Substitutions in a minibinder against a polyketide cyclase

Target, a polyketide cyclase from Pseudomonadota (possibly one domain of it): MPEVSVTTEFKAPAATVWAAVGDFCGIGKWLPGIQRVEAENEGKRRRVVLPDGKAVVEDEVSRDEAAMSLSYRVVEGPMPFTGYVSTISVRPEASGCSVHWVGKFTPIGPEEKVARLVKGIYGSAMAGLKNYLGES

Starting binder, 76 residues: GPDDLTPAQKKFVKQIIAFLTAPLRKLKRMLKRAEEKGDKEAARAIRQEIIDVKDILTVIFKKYTDDYEGYKKAMA

Backbone model:
């Protein structure tokens, strides 16, 4: 079972980055390449609508505000994997912070290449977050 | 194989194929632009993305479908 992780450094304070990342249903403010995000289940489910109208539906599984961490799973959507669970967290650093994004899943297709695809998605999302925060 | 899939699983496989096929055209355009600019590092990264997507599609088409014409179209 592959585990994928990406760590991205930011100049902004951890609280600033967590305000964006920790807003589960507000991901559309910074995630590029999506049409919209619809909040469901009192904000614990996000429906990420893709440009073609298909959706990736994700449930928040847990949250720790003090640790600036949340975990979520994909419950529906046309992704080349199953059993996807992920944690995204923000850690203060000496000058700024870092975002740690970890995913575990069962790939549909070659494990190494599906893992690289997921890692690429994380990298693209972090680039979008940097643009949103004015760090590009 | 394809004969072992339920109707719901077949629909799911078609959705995955569409999800992976859609970005290939954009990636190919991005690759052409990177090559025209002489940006070798970007071109190399984009080529690897295209290869990975095509390899995933190849496994999915071969293991979960018998749609060879759809496969040829996706790889074009």
């Amino acid at each position: 079972m592959p585990e994928v992780s990406v760590t991205t450094e930011f100049k902004a304070p951890a609280a600033t980055v967590w305000a964006a990342v920790g807003d589960f249903c507000g991901i559309g403010k910074w995630l590029p390449g999506i049409q919209r995000v619809e909040a469901e289940n009192e904000g614990k489910r996000r429906r990420v609508v893709l440009p073609d109208g298909k959706a990736v539906v994700e449930d928040e599984v847990s949250r720790d505000e003090a640790a600036m961490s949340l975990s979520y799973r994909v419950v529906e959507g046309p992704m080349p994997f199953t059993g996807y669970v992920s944690t995204i967290s923000v850690r203060p650093e000496a000058s700024g912070c870092s975002v740690h994004w970890v995913g575990k899943f069962t790939p549909i297709g070659p494990e190494e290449k599906v893992a690289r695809l997921v890692k690429g998605i994380y990298g693209s999302a972090m680039a979008g977050l940097k643009n949103y925060l004015g760090e590009s | 194989g394809p004969d072992d899939l339920t109707p719901a699983q077949k629909k799911f496989v078609k959705q995955i194929i569409a999800f992976l096929t859609a970005p290939l055209r954009k990636l190919k355009r991005m690759l052409k632009r990177a090559e025209e600019k002489g940006d070798k590092e970007a071109a190399r990264a984009i080529r690897q993305e295209i290869i990975d997507v095509k390899d995933i599609l190849t496994v999915i088409f071969k293991k979960y479908t018998d749609d060879y014409e759809g496969y040829k179209k996706a790889m074009a």

The binder meets the site with two helices. Helix 1 lies mainly against the target loop containing P78, M79 and P80. Helix 2 covers the target loop I108–P110 and the helix after it, where positive K113 and R116 sit beside nonpolar V114 and L117.

All structures and effects on binding here are computed, not measured. Each mutant is built from and compared with the reference, the best design so far, and every substitution is in the binder.

1. E49M replaces a helix 2 glutamate that has no steady contact with the target. For this binder, the substitution is predicted to help binding. M49 makes no steady contact either, so the contacts do not explain the gain. The mutant becomes the reference.

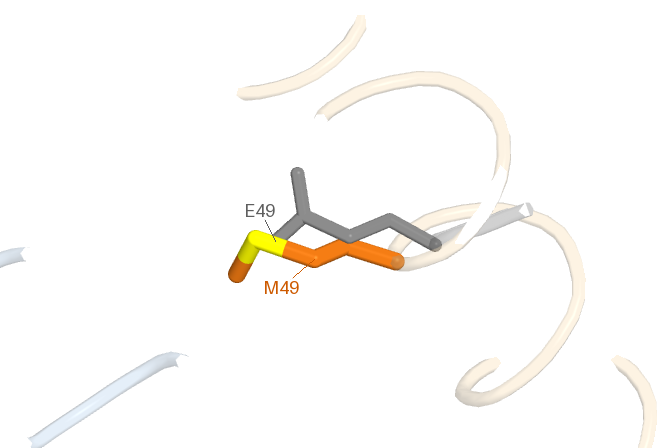
E49M, with the old side chain in gray and the new in orange; target residues, blue in close-ups, are too distant to be drawn here. The close-ups each come from a single predicted structure, whose polar contacts are dashed; a bond that most other predictions lack is treated as absent in the text.

2. K26Y replaces a helix 1 lysine that does not consistently touch the target. As a result, predicted affinity is lost. Y26 hydrogen-bonds to the backbone of target P32 and rests against G33 and P51, and the pose shifts. Binder L20, P23 and M49 gain contacts with target M79, P78 and L117, respectively, while binder I16 leaves target P78–P80. The tyrosine probably draws the binder into a less favorable position. K26 stays.

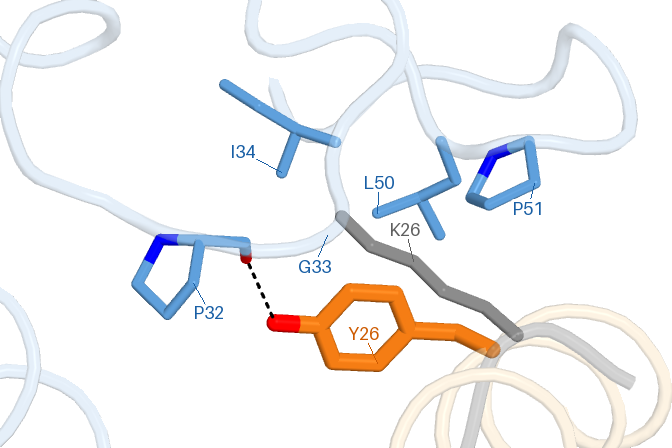
K26Y near target P32, G33, I34, L50 and P51, with the old binder laid onto the new pose.

3. I60M changes a helix 2 isoleucine that sits against target I108. Relative to the reference, computed affinity decreases sharply. The mutant cannot be placed on the target with confidence, so its contacts are unknown. Flexible methionine may be a poor substitute for the compact, branched shape of isoleucine here. I60 stays.

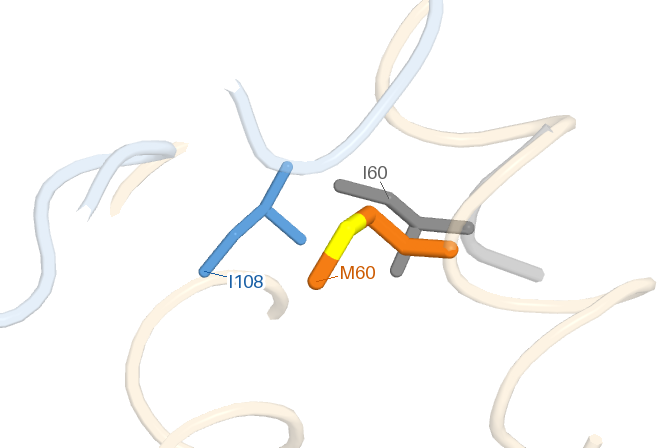
I60M beside target I108.

4. V53I adds a carbon to a helix 2 valine that only grazes target L117. The expected result is an improvement in binding. I53 now packs against that leucine, which suggests that the extra reach closes a small nonpolar gap while keeping the branched shape. The mutant becomes the reference.

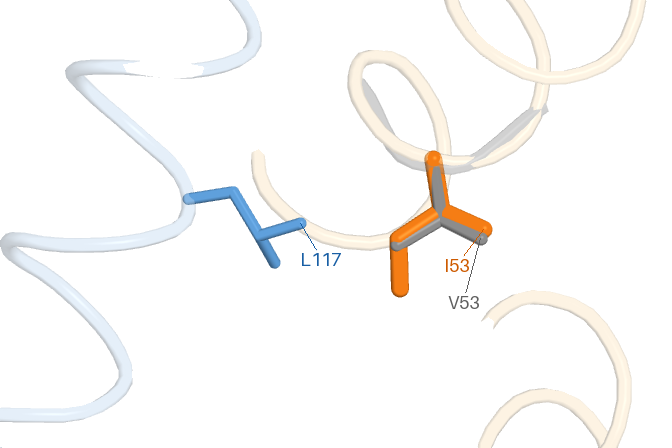
V53I beside target L117.

5. F12R replaces a helix 1 phenylalanine that, in the reference, only brushes target G77, P78, M79 and I108. In predicted binding, the mutant far outperforms the reference. R12 hydrogen-bonds to the backbone of target G77, M79 and F81, although binder I16 loses target P78 and M79, and binder L20 loses target P80. Loops often leave carbonyl oxygens exposed, and a long, positive hydrogen-bond donor likely suits these much better than a loosely fitting ring. R12 is carried forward.

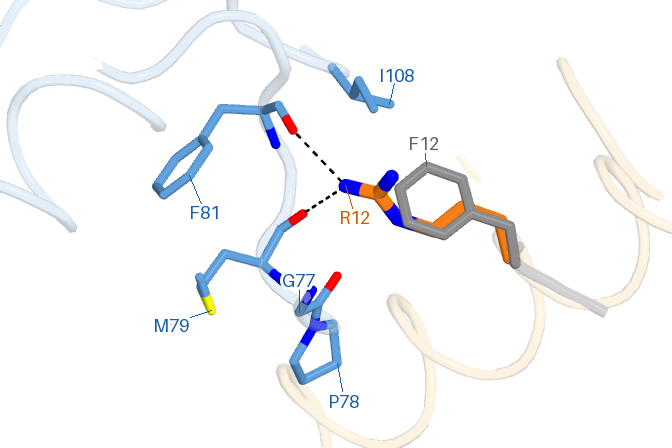
F12R with target G77, P78, M79, F81 and I108.

6. D52G removes a helix 2 aspartate that lies against target K113 and forms salt bridges with K113 and R116. The mutant shows a large loss of predicted affinity. No reliable pose emerges. Losing the charge pairing is a likely cause, and glycine may also loosen the helix. D52 stays.

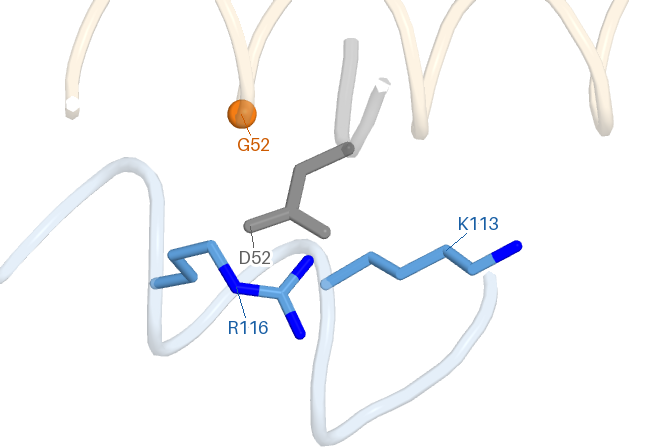
D52G with target K113 and R116.

7. I16L and Q48K come together. I16, on helix 1, contacts target P80, while Q48, on helix 2, just reaches target R116. For this binder, the pair is predicted to hinder binding. L16 touches target M79, P80 and I108, and K48 lies against target R116, bringing like charges close. Binder V59 gains target G109, and binder I56 loses target L117. Charge repulsion is a plausible cause, but neither substitution is tested alone. Both are dropped.

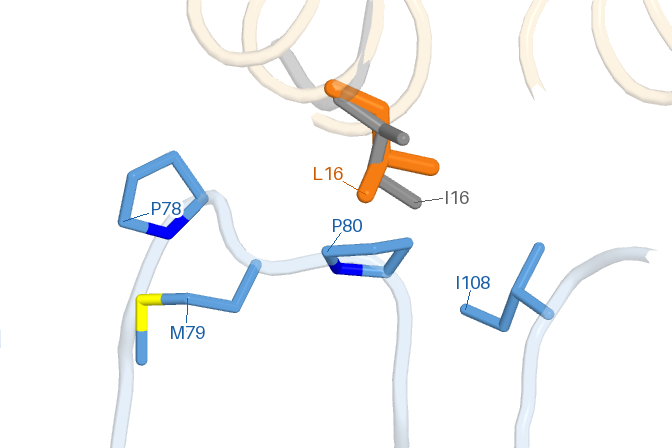
I16L with target P78, M79, P80 and I108.

8. M49A and V59F both fall on helix 2, where M49 has no steady target contact and V59 touches target P110. As a result of the pair, modelled affinity is gained. A49 remains out of steady contact, while F59 spreads across target I108, G109 and P110. Binder Q48 gains target R116, and binder I56 loses target P110. A flat ring plausibly suits the shallow surface that glycine and proline offer, though its share cannot be separated from that of M49A. Both are carried forward.

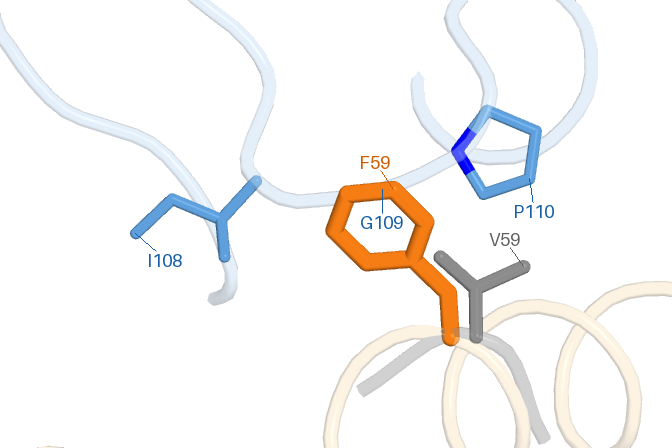
V59F with target I108, G109 and P110.

9. R12L and F59I alter both helices. R12 hydrogen-bonds to the backbone of target G77, M79 and F81, and F59 covers target I108–P110. Relative to the reference, predicted affinity decreases greatly. L12 only skims target G77, and I59 keeps just target P110, while binder L20 regains target P80. The leucine side chain cannot donate hydrogen bonds and isoleucine covers less of the loop, so either or both may be responsible. The reference is unchanged.

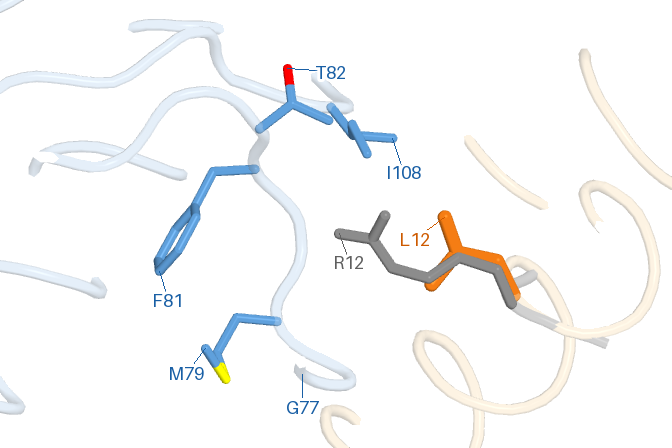
R12L with target G77, M79, F81, T82 and I108.

10. I60A shortens the helix 2 isoleucine that rests on target I108. Were the binder to take it on, the expected result would be a large loss of binding. A60 has no steady target contact, although binder I56 picks up target P80. Taken with I60M, this suggests that the position needs both the reach and the shape of isoleucine. I60 stays.

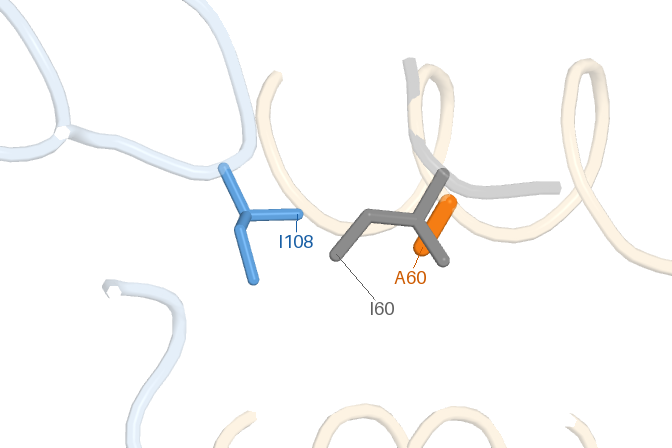
I60A beside target I108.

11. Q15E puts a negative charge on helix 1, where the glutamine touches target K54 and P78. In computed binding, the mutant roughly matches the reference. E15 still touches target K54 but no longer P78, and binder L20 gains target P80. No salt bridge to the lysine appears, which may be why the complementary charge brings no clear benefit. Q15 stays.

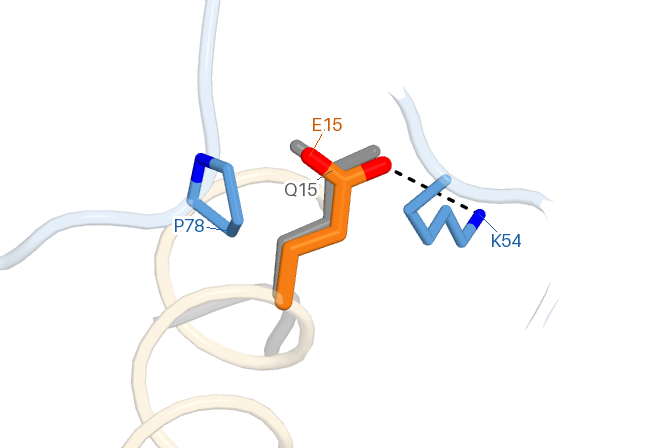
Q15E with target K54 and P78.

12. D55W and F59L change neighboring turns of helix 2. D55 lies against target K113 in a salt bridge, and F59 spans target I108–P110. The mutant shows a large loss of predicted affinity. W55 touches target K113 without pairing with its charge, and L59 keeps target G109 and P110 but misses I108. Binder I56 regains target P110. The lost salt bridge and the reduced loop coverage may both contribute. Neither substitution is kept.

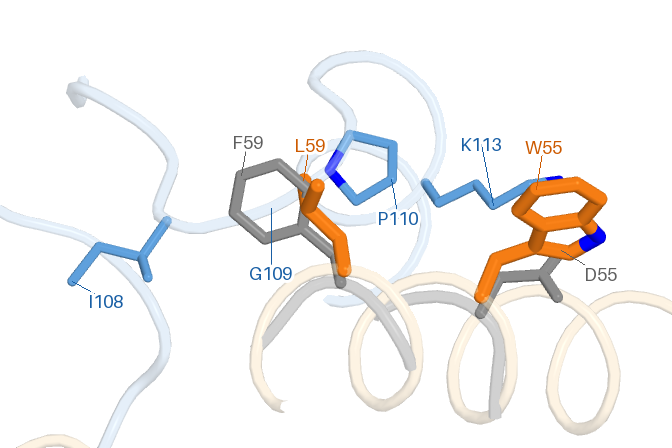
D55W and F59L with target I108, G109, P110 and K113.

13. R12K exchanges one positive side chain for another where helix 1 hydrogen-bonds to the backbone of target G77, M79 and F81. For this binder, the substitution is predicted to be about neutral. K12 keeps the bonds to target G77 and M79 but not F81. Target I108 gains contact with binder I16 and loses it with binder F59. A long, positive donor seems to matter more than arginine specifically. The reference keeps R12.

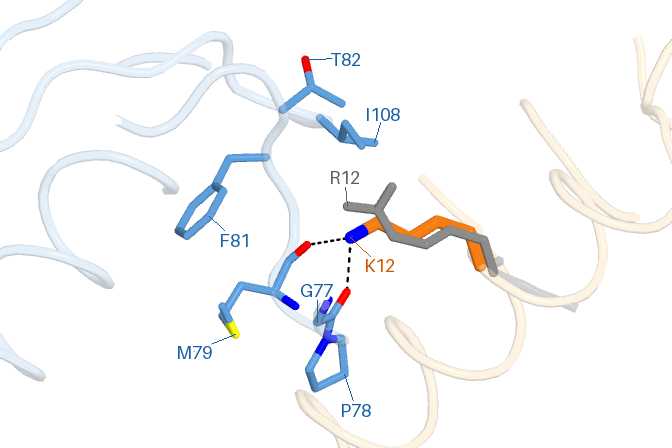
R12K with target G77, P78, M79, F81, T82 and I108.

14. I56R replaces a helix 2 isoleucine nestled against target K113, V114 and L117. As a result, much predicted affinity is lost. The binder's placement becomes uncertain, leaving no dependable contacts to read. Arginine is probably too long and polar for this largely nonpolar spot, and its charge could repel target K113. I56 stays.

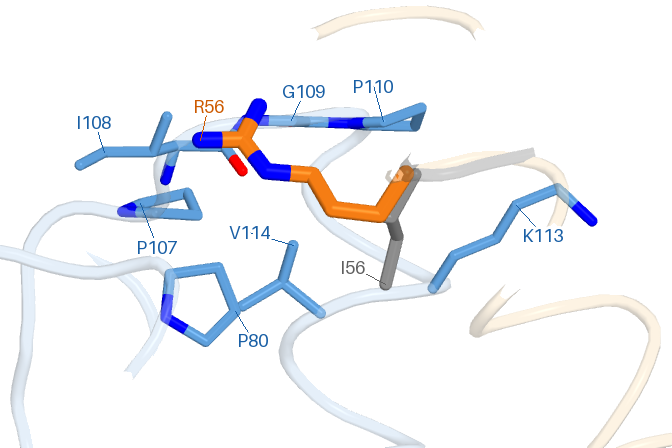
I56R laid onto the earlier design's pose, near target P80, I108, P110, K113 and V114.

15. D52M puts a nonpolar side chain in place of the helix 2 aspartate that pairs with target K113 and R116. Relative to the reference, computed affinity decreases steeply. As with D52G, no trustworthy pose is found. Methionine, unlike glycine, is comfortable in a helix, so the missing carboxylate is the simplest explanation for both mutants. D52 stays.

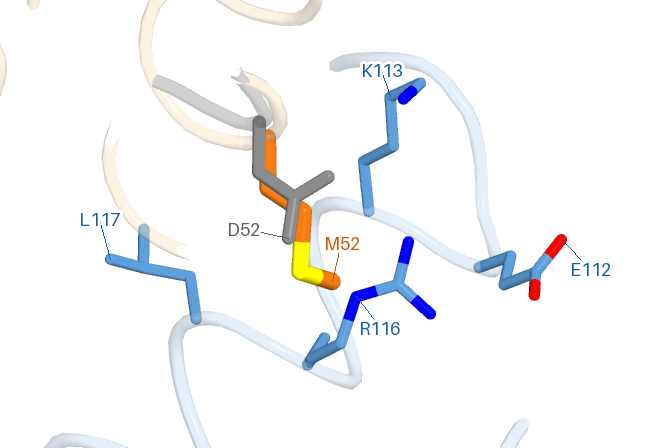
D52M laid onto the earlier design's pose, near target E112, K113, R116 and L117.

16. F19W enlarges the helix 1 ring that lies on target P78, M79 and P80. Were the binder to take it on, the expected result would be little or no change in binding. W19 keeps those contacts and also reaches target L117 and I121. There appears to be room for either ring, but the contacts do not explain why the added reach brings no gain. F19 stays.

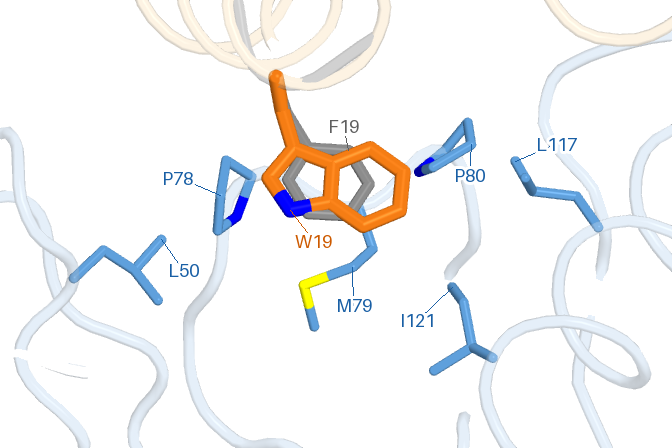
F19W with target L50, P78, M79, P80, L117 and I121.

The best design overall is mutant 8, which differs from the start by F12R, E49A, V53I and V59F. Its predicted binding is far better than that of the starting binder, and its interface is modelled with confidence.

Final binder: GPDDLTPAQKKRVKQIIAFLTAPLRKLKRMLKRAEEKGDKEAARAIRQAIIDIKDILTFIFKKYTDDYEGYKKAMA

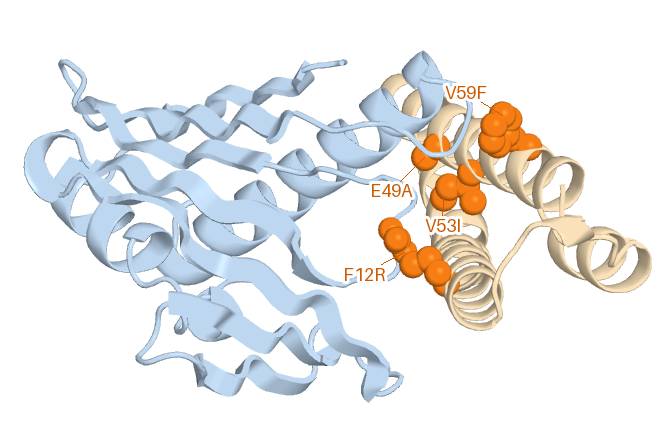
The final complex, with the target in pale blue, the binder in pale orange and the side chains that differ from the start as orange spheres.

On helix 1, the predictions favor a long, positive hydrogen-bond donor at binder position 12, facing the backbone of the target's G77–F81 loop. Arginine gives a large predicted gain over phenylalanine, and lysine does about as well. Binder I16 and an aromatic residue at 19, either phenylalanine or tryptophan, cover the prolines of the same loop. Position 15 accepts glutamine or glutamate.

On helix 2, the predictions favor acidic residues beside closely fitted nonpolar ones. Binder D52 pairs with target K113 and R116, and binder D55 also pairs with target K113. Isoleucine is favored at 53 against target L117, at 56 against target K113, V114 and L117, and at 60 against target I108. Phenylalanine at 59 covers target I108–P110, although the evidence for it, as for D55, comes only from paired substitutions.

The predictions argue against removing the acid at binder position 52, putting arginine at 56, or replacing I60 with a smaller or more flexible side chain. Less certainly, since other substitutions accompany them, they disfavor leucine at 12 and lysine at 48, close to target R116. Extra contacts alone are a poor guide: tyrosine at 26 adds some, yet shifts the pose and lowers predicted affinity.